# Mutations in a minibinder against bleomycin resistance protein

The target is the bleomycin resistance protein of Acinetobacter.

Target sequence: MQDYISANLPAIDFDHTRKFYAFLGFQCDYQSAEWMILSKDSLLVEFFHHPNLNPKESWFSACLRTHVLQDLFHFWQGLDWAQFPEARITEIQYLEEIDMFCVIDPNGSLIRCIQLD

Starting binder sequence: GAPPKKFTYEGMDITLSVVDGELRASIDGKFQFLWVDRNGKDTFVIWIEYYDEKGTEVYLLRVTVEVVNADPYDPNDFLSHMTVLETKEV

In silico complex, binder last:
Amino acid sequence: MQDYISANLPAIDFDHTRKFYAFLGFQCDYQSAEWMILSKDSLLVEFFHHPNLNPKESWFSACLRTHVLQDLFHFWQGLDWAQFPEARITEIQYLEEIDMFCVIDPNGSLIRCIQLD
Amino acid sequence: GAPPKKFTYEGMDITLSVVDGELRASIDGKFQFLWVDRNGKDTFVIWIEYYDEKGTEVYLLRVTVEVVNADPYDPNDFLSHMTVLETKEV
Repeated sequence: MQDYISANLPAIDFDHTRKFYAFLGFQCDYQSAEWMILSKDSLLVEFFHHPNLNPKESWFSACLRTHVLQDLFHFWQGLDWAQFPEARITEIQYLEEIDMFCVIDPNGSLIRCIQLD
Repeated sequence: GAPPKKFTYEGMDITLSVVDGELRASIDGKFQFLWVDRNGKDTFVIWIEYYDEKGTEVYLLRVTVEVVNADPYDPNDFLSHMTVLETKEV
């Protein structure tokens, strides 16, 4: 396993955050009272406990860069997002040099999903 | 600094301004998270995240702007030379 750096995002409630990311296909690799690590294939994201976070005031974000943006989008877009009304997935946006869609998680964190060449 | 740029979208009052050297967006007087992507030589997209009043639903606005005869890395120059072309929810 090579060295890596990962995103550290806030979680108001670990159980709710874990359930949302499981809905997206992540599994829980580690959880303590104050820290949680979730993964999906080669994707890895970490969470610190922040029970007093107001999602409306959160500026946390991370980038997910993938060679299979369309496959990922269609998988996630096809899920039942009514289960998580505080979260959102956008349409794919086609800019001149970037194809992307966004996910906003229940903690207000922005996940920018960007097509790799 | 550059004067604020104000416009409306679906009954929301949107203000773009430079605060402490950074471009900021407010909707109905409340500051929102934003970021900017370039979408052509003189075309940029300003993304504005916002929540409904109860904080239970989240939305993303796509604000397309044209910025000409300006240094896009200088927020005041960017704001003062910007023309809003389109605003839509995504």

All structures and outcomes described here are computed predictions, plausible but unverified by measurement.

## p.Val90Leu

Problem: Is the p.Val90Leu mutant predicted to bind more tightly than the starting binder, our first working design?

Solution: No, less tightly. The binder's last residue, Val90, rests against target Thr90 and Gln93, and its backbone hydrogen-bonds to target Arg88. With leucine, the binder cannot be placed reliably, perhaps because the longer side chain fits this spot poorly. Val90 stays.

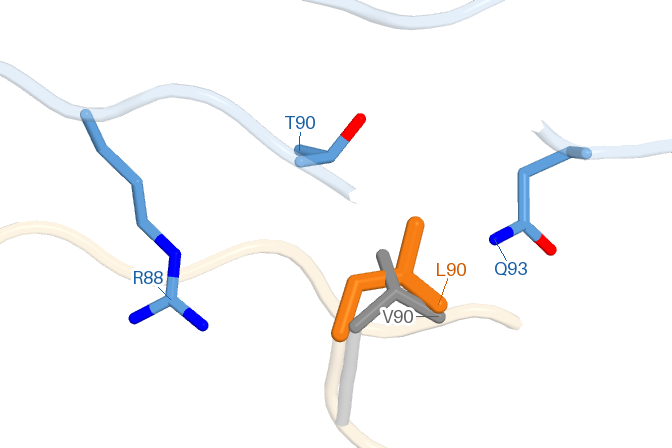
The p.Val90Leu site with target Arg88, Thr90 and Gln93; close-ups show the old side chain in gray, the new in orange and target residues in blue. In every panel, a dashed line is a polar contact in that particular model; only those that persist from model to model count as bonds in the text.

## p.Asp37Glu/p.Val45Ile

Problem: This mutant and the working design are predicted to bind about equally. True or false?

Solution: False; the mutant fares worse. Binder Asp37, on strand 4, forms a salt bridge with target Arg112 and touches target Leu95, which binder Val45 grazes from strand 5. Both mutations preserve the chemistry but add a carbon, so crowding is possible. The mutant's placement is uncertain, however, and neither can be blamed alone. Both are dropped.

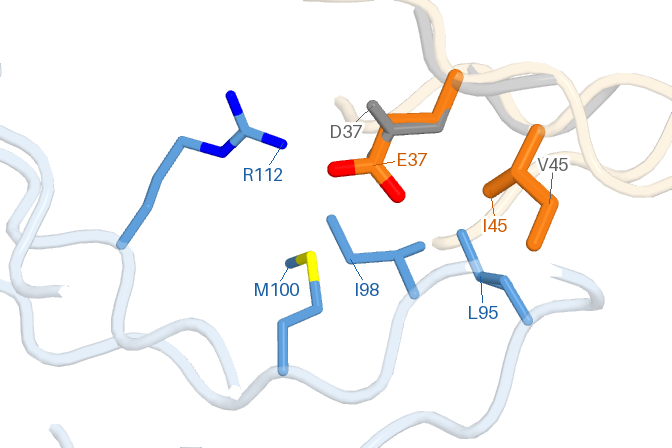
The p.Asp37Glu/p.Val45Ile mutant laid onto the earlier pose, with target Leu95, Ile98, Met100 and Arg112.

## p.Trp35Thr/p.Trp47Asn

Problem: Would this pair be expected to disrupt binding?

Solution: Yes, predicted binding weakens. On strand 4, binder Trp35 covers target Cys102, Leu110 and Arg112; on strand 5, Trp47 covers target Gln93, Leu95 and Met100. No dependable pose emerges for the mutant. Small polar side chains probably cannot replace two broad rings on this largely nonpolar surface, and both tryptophans stay.

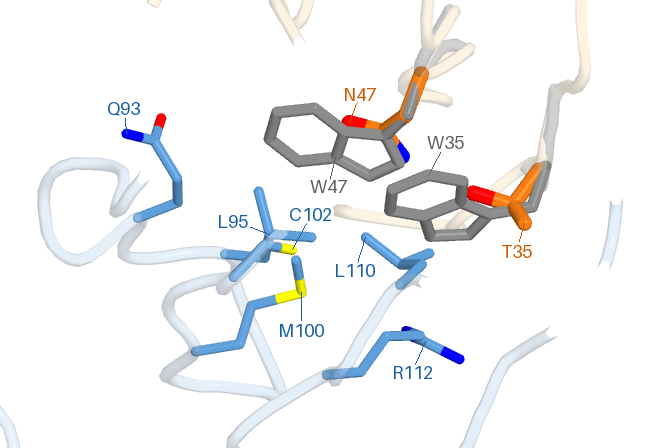
The p.Trp35Thr/p.Trp47Asn mutant laid onto the earlier pose, with target Gln93, Leu95, Met100, Cys102, Leu110 and Arg112.

## p.Asn39Val

Problem: Does the modelled p.Asn39Val mutant bind more tightly than the working design?

Solution: Yes, far more tightly, by prediction. Asn39, in a binder loop, touches target Leu95 and hydrogen-bonds to the backbone of target Glu96. Valine lies against both Leu95 and Ile98 of the target and makes a backbone-to-backbone hydrogen bond with its Glu97. A nonpolar side chain plausibly suits those two hydrophobic neighbours better. Other contacts shift too: binder Trp35 leaves target Cys102 and engages target Trp59. Val39 joins the working design.

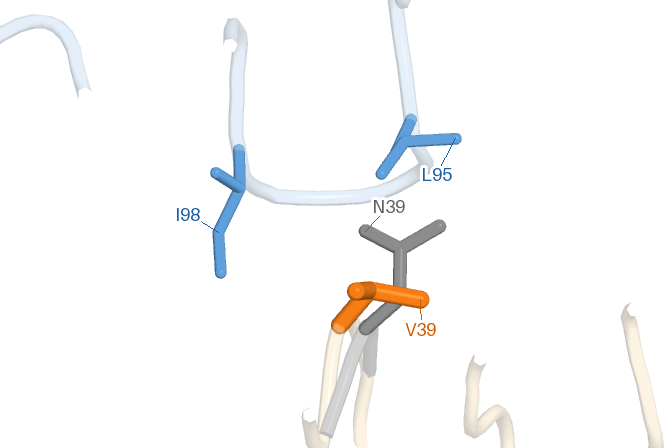
The p.Asn39Val site with target Leu95 and Ile98, the old binder laid onto the new pose.

## p.Arg38Lys/p.Val39Ile

Problem: These mutations leave predicted binding about the same. True or false?

Solution: False; it worsens. Binder position 38, on strand 4, only grazes target Ile98 with either residue, and Ile39 keeps valine's contacts. Binder Glu49 loses touch with target Gly108, but the contacts do not clearly explain the decline. Neither mutation is kept.

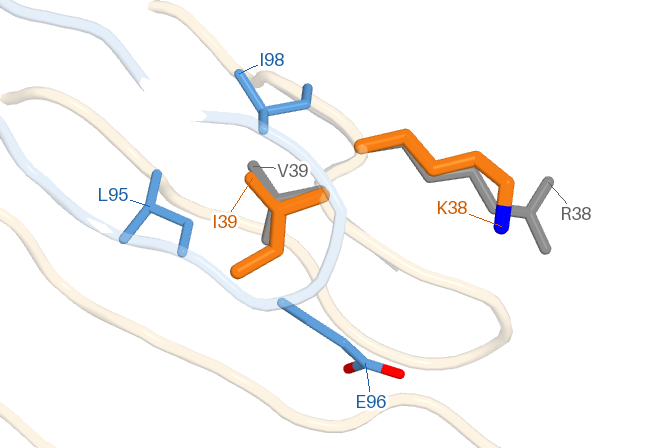
The p.Arg38Lys/p.Val39Ile sites with target Leu95, Glu96 and Ile98.

## p.Glu49Lys/p.Val58Pro

Problem: Would these mutations disrupt modelled binding?

Solution: No, they greatly enhance it. Binder Glu49, on strand 5, lies against target Ile104 and Gly108. Lysine keeps the Ile104 contact and hydrogen-bonds to the target backbone at Pro55, Ser58 and Gly108: its amino group can donate to carbonyl oxygens, as a carboxylate cannot. On strand 6, binder Pro58 retains valine's contacts with target Glu86, Ala87 and Ile104 but loses a backbone hydrogen bond to target Arg88. The new bonds may explain the gain, though the mutations are not separated here. Both are carried forward.

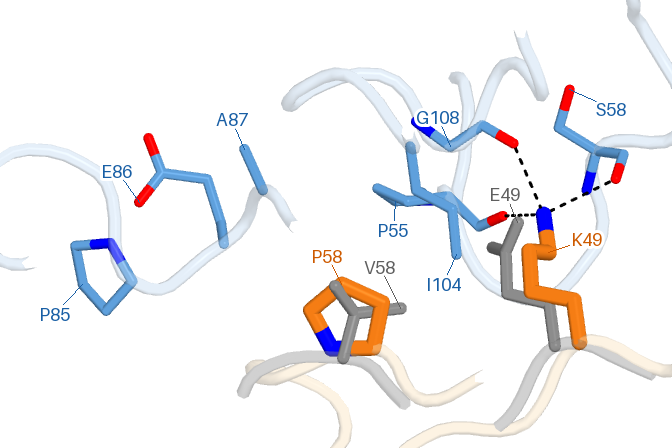
The p.Glu49Lys/p.Val58Pro sites with target Pro55, Ser58, Glu86, Ala87, Ile104 and Gly108.

## p.Leu60Arg

Problem: Is the p.Leu60Arg mutant expected to bind more tightly than the working design?

Solution: No, far less tightly. Binder Leu60, on strand 6, sits among target Cys102, Ile104 and Leu110. The mutant has no trustworthy pose, probably because burying arginine's charge against this hydrophobic patch is costly. Leu60 stays.

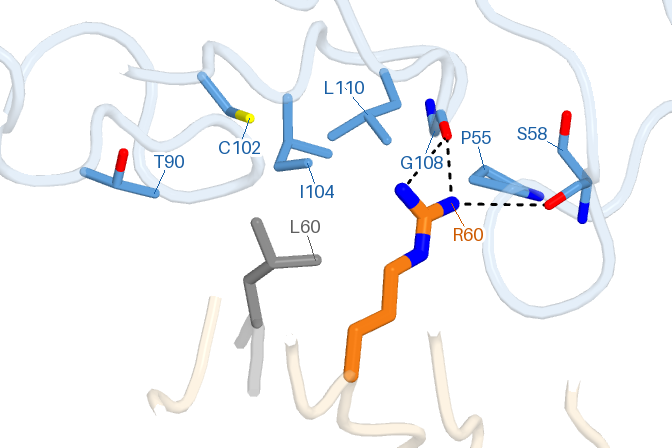
The p.Leu60Arg site with target residues including Cys102, Ile104 and Leu110.

## p.Gly40Asn/p.Pro58Val

Problem: This mutant roughly matches the working design in predicted affinity. True or false?

Solution: False; it falls short. Binder Gly40, in a loop, hardly reaches the target, whereas Asn40 hydrogen-bonds to target Glu96. Binder Val58 adds backbone hydrogen bonds to target Pro85 and Arg88. However, binder Val39 and Thr43 lose their bonds to target Glu97 and Glu96, respectively, and binder Leu60 leaves target Ile104. These losses may outweigh the local gains. Gly40 and Pro58 remain.

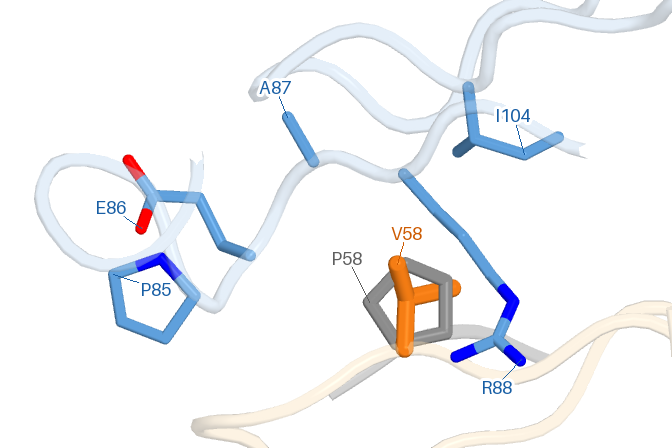
The p.Pro58Val site with target Pro85, Glu86, Ala87, Arg88 and Ile104.

## p.Tyr51Arg

Problem: Would p.Tyr51Arg be predicted to disrupt binding?

Solution: Yes, severely. Binder Tyr51, on strand 5, leans on target Pro55 and Lys56, while arginine reaches only Lys56. Aromatic rings stack well on proline, so losing that contact probably hurts, and a positive charge beside lysine may add to the cost. Tyr51 is retained.

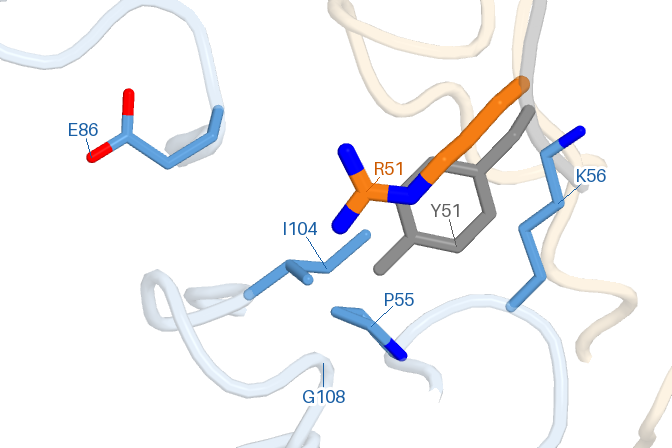
The p.Tyr51Arg site with target residues including Pro55 and Lys56.

## p.Phe33Pro

Problem: Does p.Phe33Pro give tighter computed binding than the working design has?

Solution: Yes, tighter. Phe33, in a binder loop, touches target Glu57 and Trp59. Proline, though smaller, meets the whole target stretch from Lys56 to Trp59, and binder Asp37 regains its packing against target Arg112. The compact, rigid ring may let the binder loop settle closer. Pro33 enters the working design.

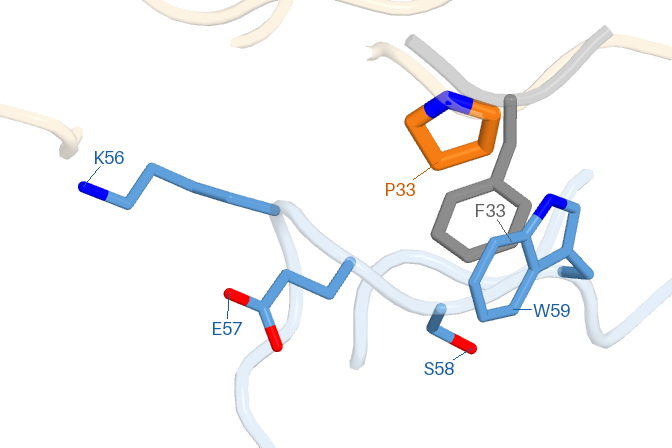
The p.Phe33Pro site with target Lys56, Glu57, Ser58 and Trp59.

## p.Tyr51Gln/p.Arg62Lys

Problem: This mutant and the working design are expected to bind about equally. True or false?

Solution: False; the mutant does worse. Binder Gln51 keeps target Lys56 but loses Pro55, as arginine does. On strand 6, binder Lys62 preserves Arg62's hydrogen bond to target Gln93 but gives up target Leu95. The result fits a need for the tyrosine ring, although this pair alone cannot establish that. Neither mutation is adopted.

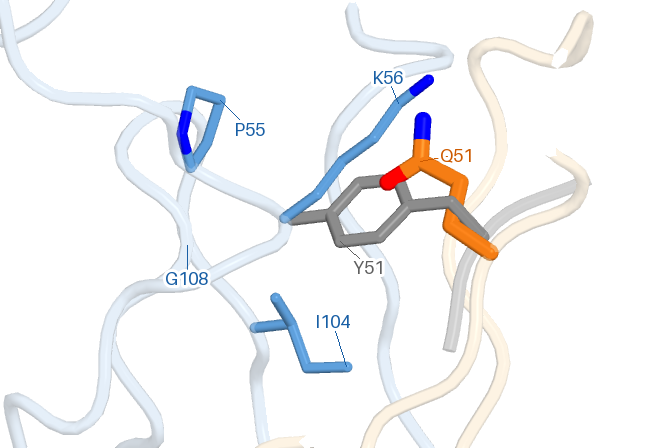
The p.Tyr51Gln site with target Pro55, Lys56, Ile104 and Gly108.

## p.Thr56Phe/p.Arg62Thr

Problem: Would this pair impair predicted binding?

Solution: Yes, it is impaired. In a binder loop, Phe56 rests on target Pro85, which Thr56 only brushes. Binder Thr62, however, makes no lasting contact, whereas arginine reaches target Gln93 and Leu95. Threonine may simply be too short, though phenylalanine could share the blame. Both are dropped.

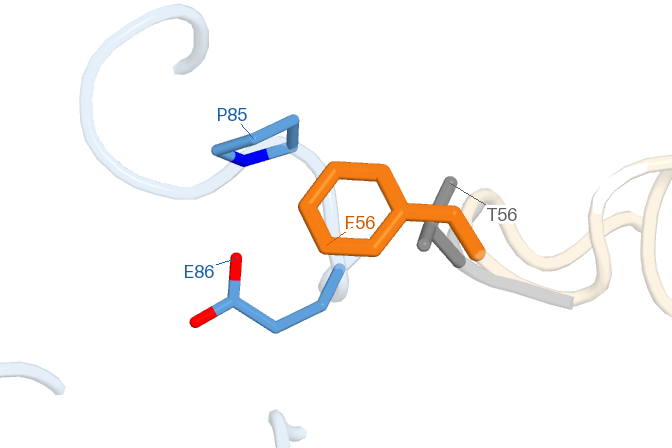
The p.Thr56Phe site with target Pro85 and Glu86.

## p.Leu34Gln/p.Asp37Asn

Problem: Is this mutant predicted to bind more tightly than the working design?

Solution: No, about as tightly. On binder strand 4, Gln34 lies against target Trp59, which leucine scarcely meets. Binder Asn37 trades the salt bridge with target Arg112 for a hydrogen bond and touches target Met100. A neutral partner for Arg112 may therefore suffice, unless Gln34 masks a loss. The working design is unchanged.

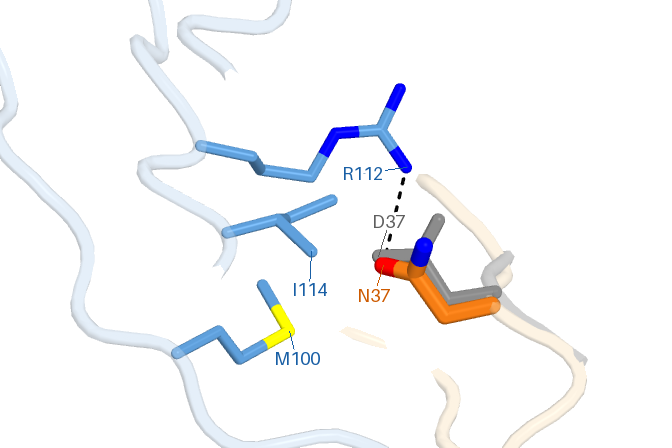
The p.Asp37Asn site with target Met100, Arg112 and Ile114.

## p.Glu57Val

Problem: Computed affinity is about the same with p.Glu57Val. True or false?

Solution: True. Glu57, in a binder loop, rests on target Pro85. Valine nearly loses that contact, while the backbone of binder Pro58 gains a hydrogen bond to target Arg88. These changes may be minor or may cancel. Binder Glu57 stays.

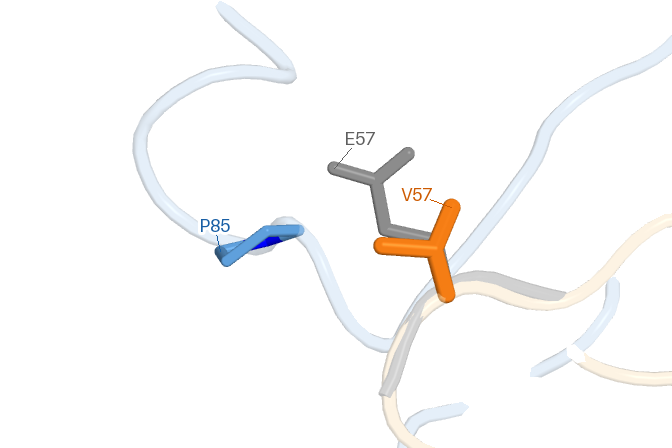
The p.Glu57Val site with target Pro85.

## p.Arg38Gly

Problem: Would p.Arg38Gly be expected to disrupt binding?

Solution: No, modelled binding looks undisturbed. Binder position 38 only skims target Ile98 before and after, so its side chain apparently adds little to the interface. The working design keeps Arg38.

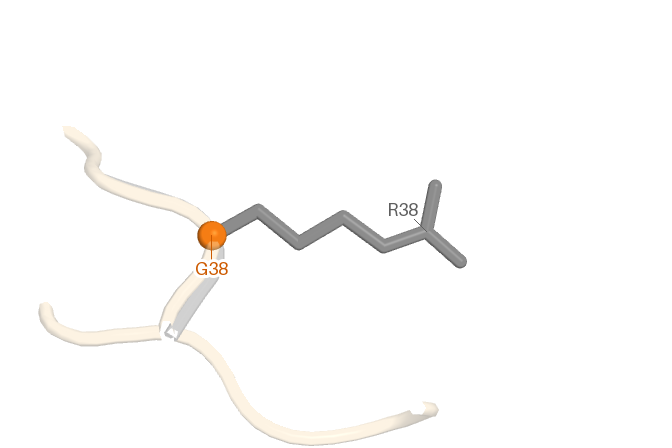
The p.Arg38Gly site, with no target residue near enough to draw.

## p.Lys41Asp

Problem: Does the modelled p.Lys41Asp mutant bind more tightly than the working design?

Solution: No, the prediction is about the same. Lys41, in a binder loop, makes only glancing contact with target Glu96 and Glu97. Aspartate puts a like charge near Glu97, and binder Asp37 loses packing against target Arg112. Water may screen the repulsion at this edge. Lys41 remains.

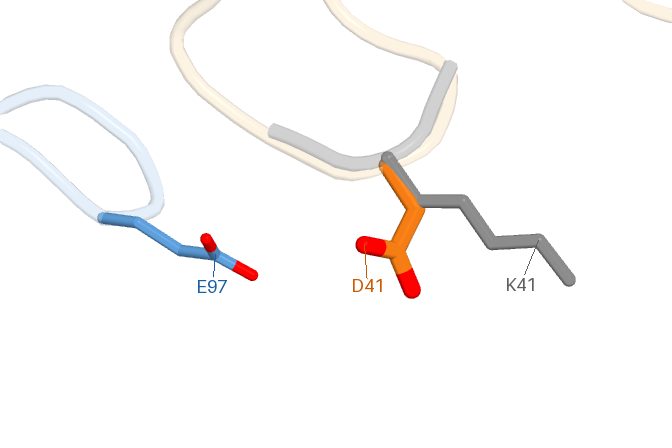
The p.Lys41Asp site with target Glu97.

## p.Val90Thr

Problem: This mutant and the working design have similar predicted affinity. True or false?

Solution: True. Threonine keeps valine's contacts with target Thr90 and Gln93. The backbone hydrogen bond to target Arg88 disappears, while binder Leu60 now reaches target Thr90. Unlike leucine, threonine shares valine's size and branching, suggesting that shape matters more than polarity here. Val90 is kept.

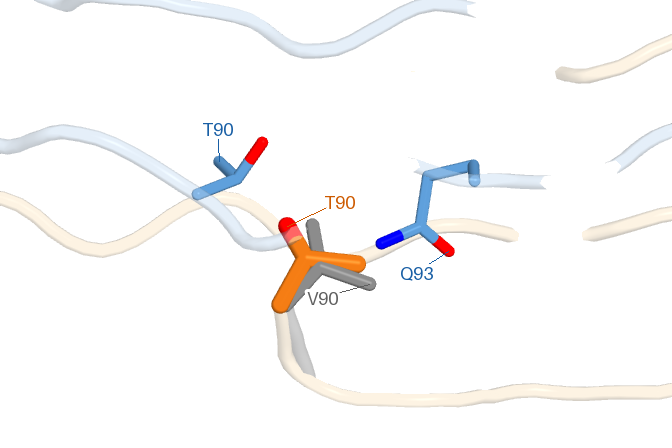
The p.Val90Thr site with target Thr90 and Gln93.

## p.Arg62Lys

Problem: Would p.Arg62Lys alone disrupt computed binding?

Solution: No, it appears intact. Lysine still hydrogen-bonds to target Gln93, though it misses target Leu95 and binder Trp47 leaves target Cys102. A long hydrogen-bond donor seems sufficient, which points to the loss of tyrosine as the likely liability in p.Tyr51Gln/p.Arg62Lys. Arg62 stays.

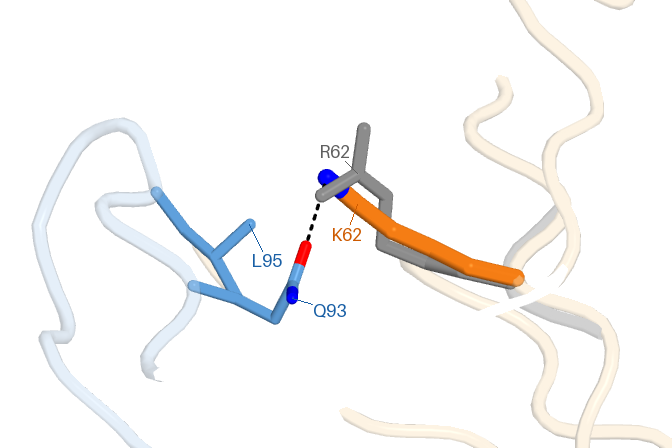
The p.Arg62Lys site with target Gln93 and Leu95.

## p.Val39Ile/p.Lys49His

Problem: Is this mutant expected to bind more tightly than the working design?

Solution: No, far less tightly. Binder Ile39 again preserves valine's contacts. Binder His49 touches target Ile104 and Gly108 but makes none of lysine's hydrogen bonds to the target backbone, probably for lack of reach. That is a plausible cause, although Ile39 also appears in an earlier unfavorable pair and may contribute. Both are dropped.

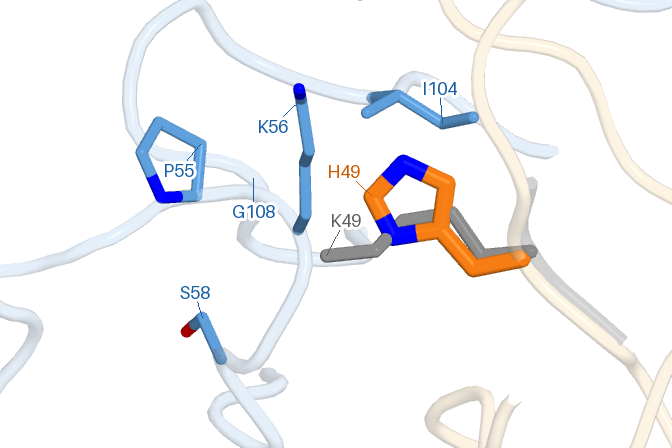
The p.Lys49His site with target Pro55, Lys56, Ser58, Ile104 and Gly108.

## p.Phe33Pro/p.Asn39Val/p.Glu49Lys/p.Val58Pro

The best design overall carries these four mutations and is predicted to bind far better than the starting binder, with a confidently modelled interface.

Final binder sequence: GAPPKKFTYEGMDITLSVVDGELRASIDGKFQPLWVDRVGKDTFVIWIKYYDEKGTEPYLLRVTVEVVNADPYDPNDFLSHMTVLETKEV

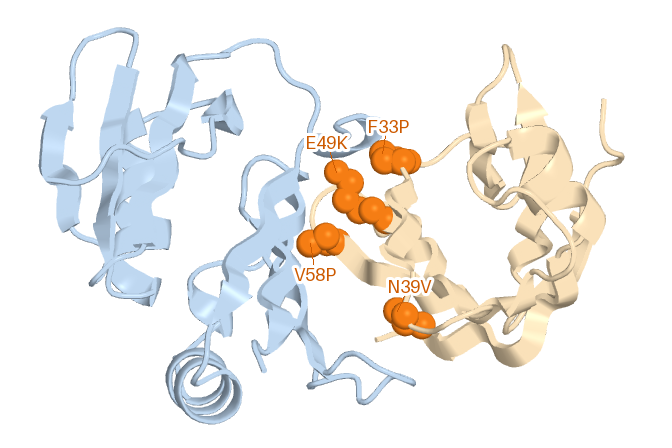
The final complex, with the target pale blue, the binder pale orange and side chains that differ from the start as orange spheres.

For this target, the predictions favor a hydrophobic centre: binder Trp35 against target Trp59 and Leu110, Trp47 against target Met100 and Cys102, and Leu60 against target Cys102, Ile104 and Leu110. Around it, they favor a compact nonpolar valine at binder position 39 for target Leu95 and Ile98, proline at 33 along target Lys56 to Trp59, and an aromatic ring at 51 on target Pro55. Binder Lys49, which donates hydrogen bonds to the target backbone, is favored together with Pro58.

The models also support a short polar residue at binder position 37 for target Arg112, a long donor at 62 for target Gln93, and a small branched residue at 90. Binder positions 38, 41 and 57 tolerate the single changes tried. The predictions argue against putting a charge at 60, replacing both tryptophans with small polar residues, removing the ring at 51 or lengthening residue 90, and, less certainly, against shortening the donors at 49 and 62.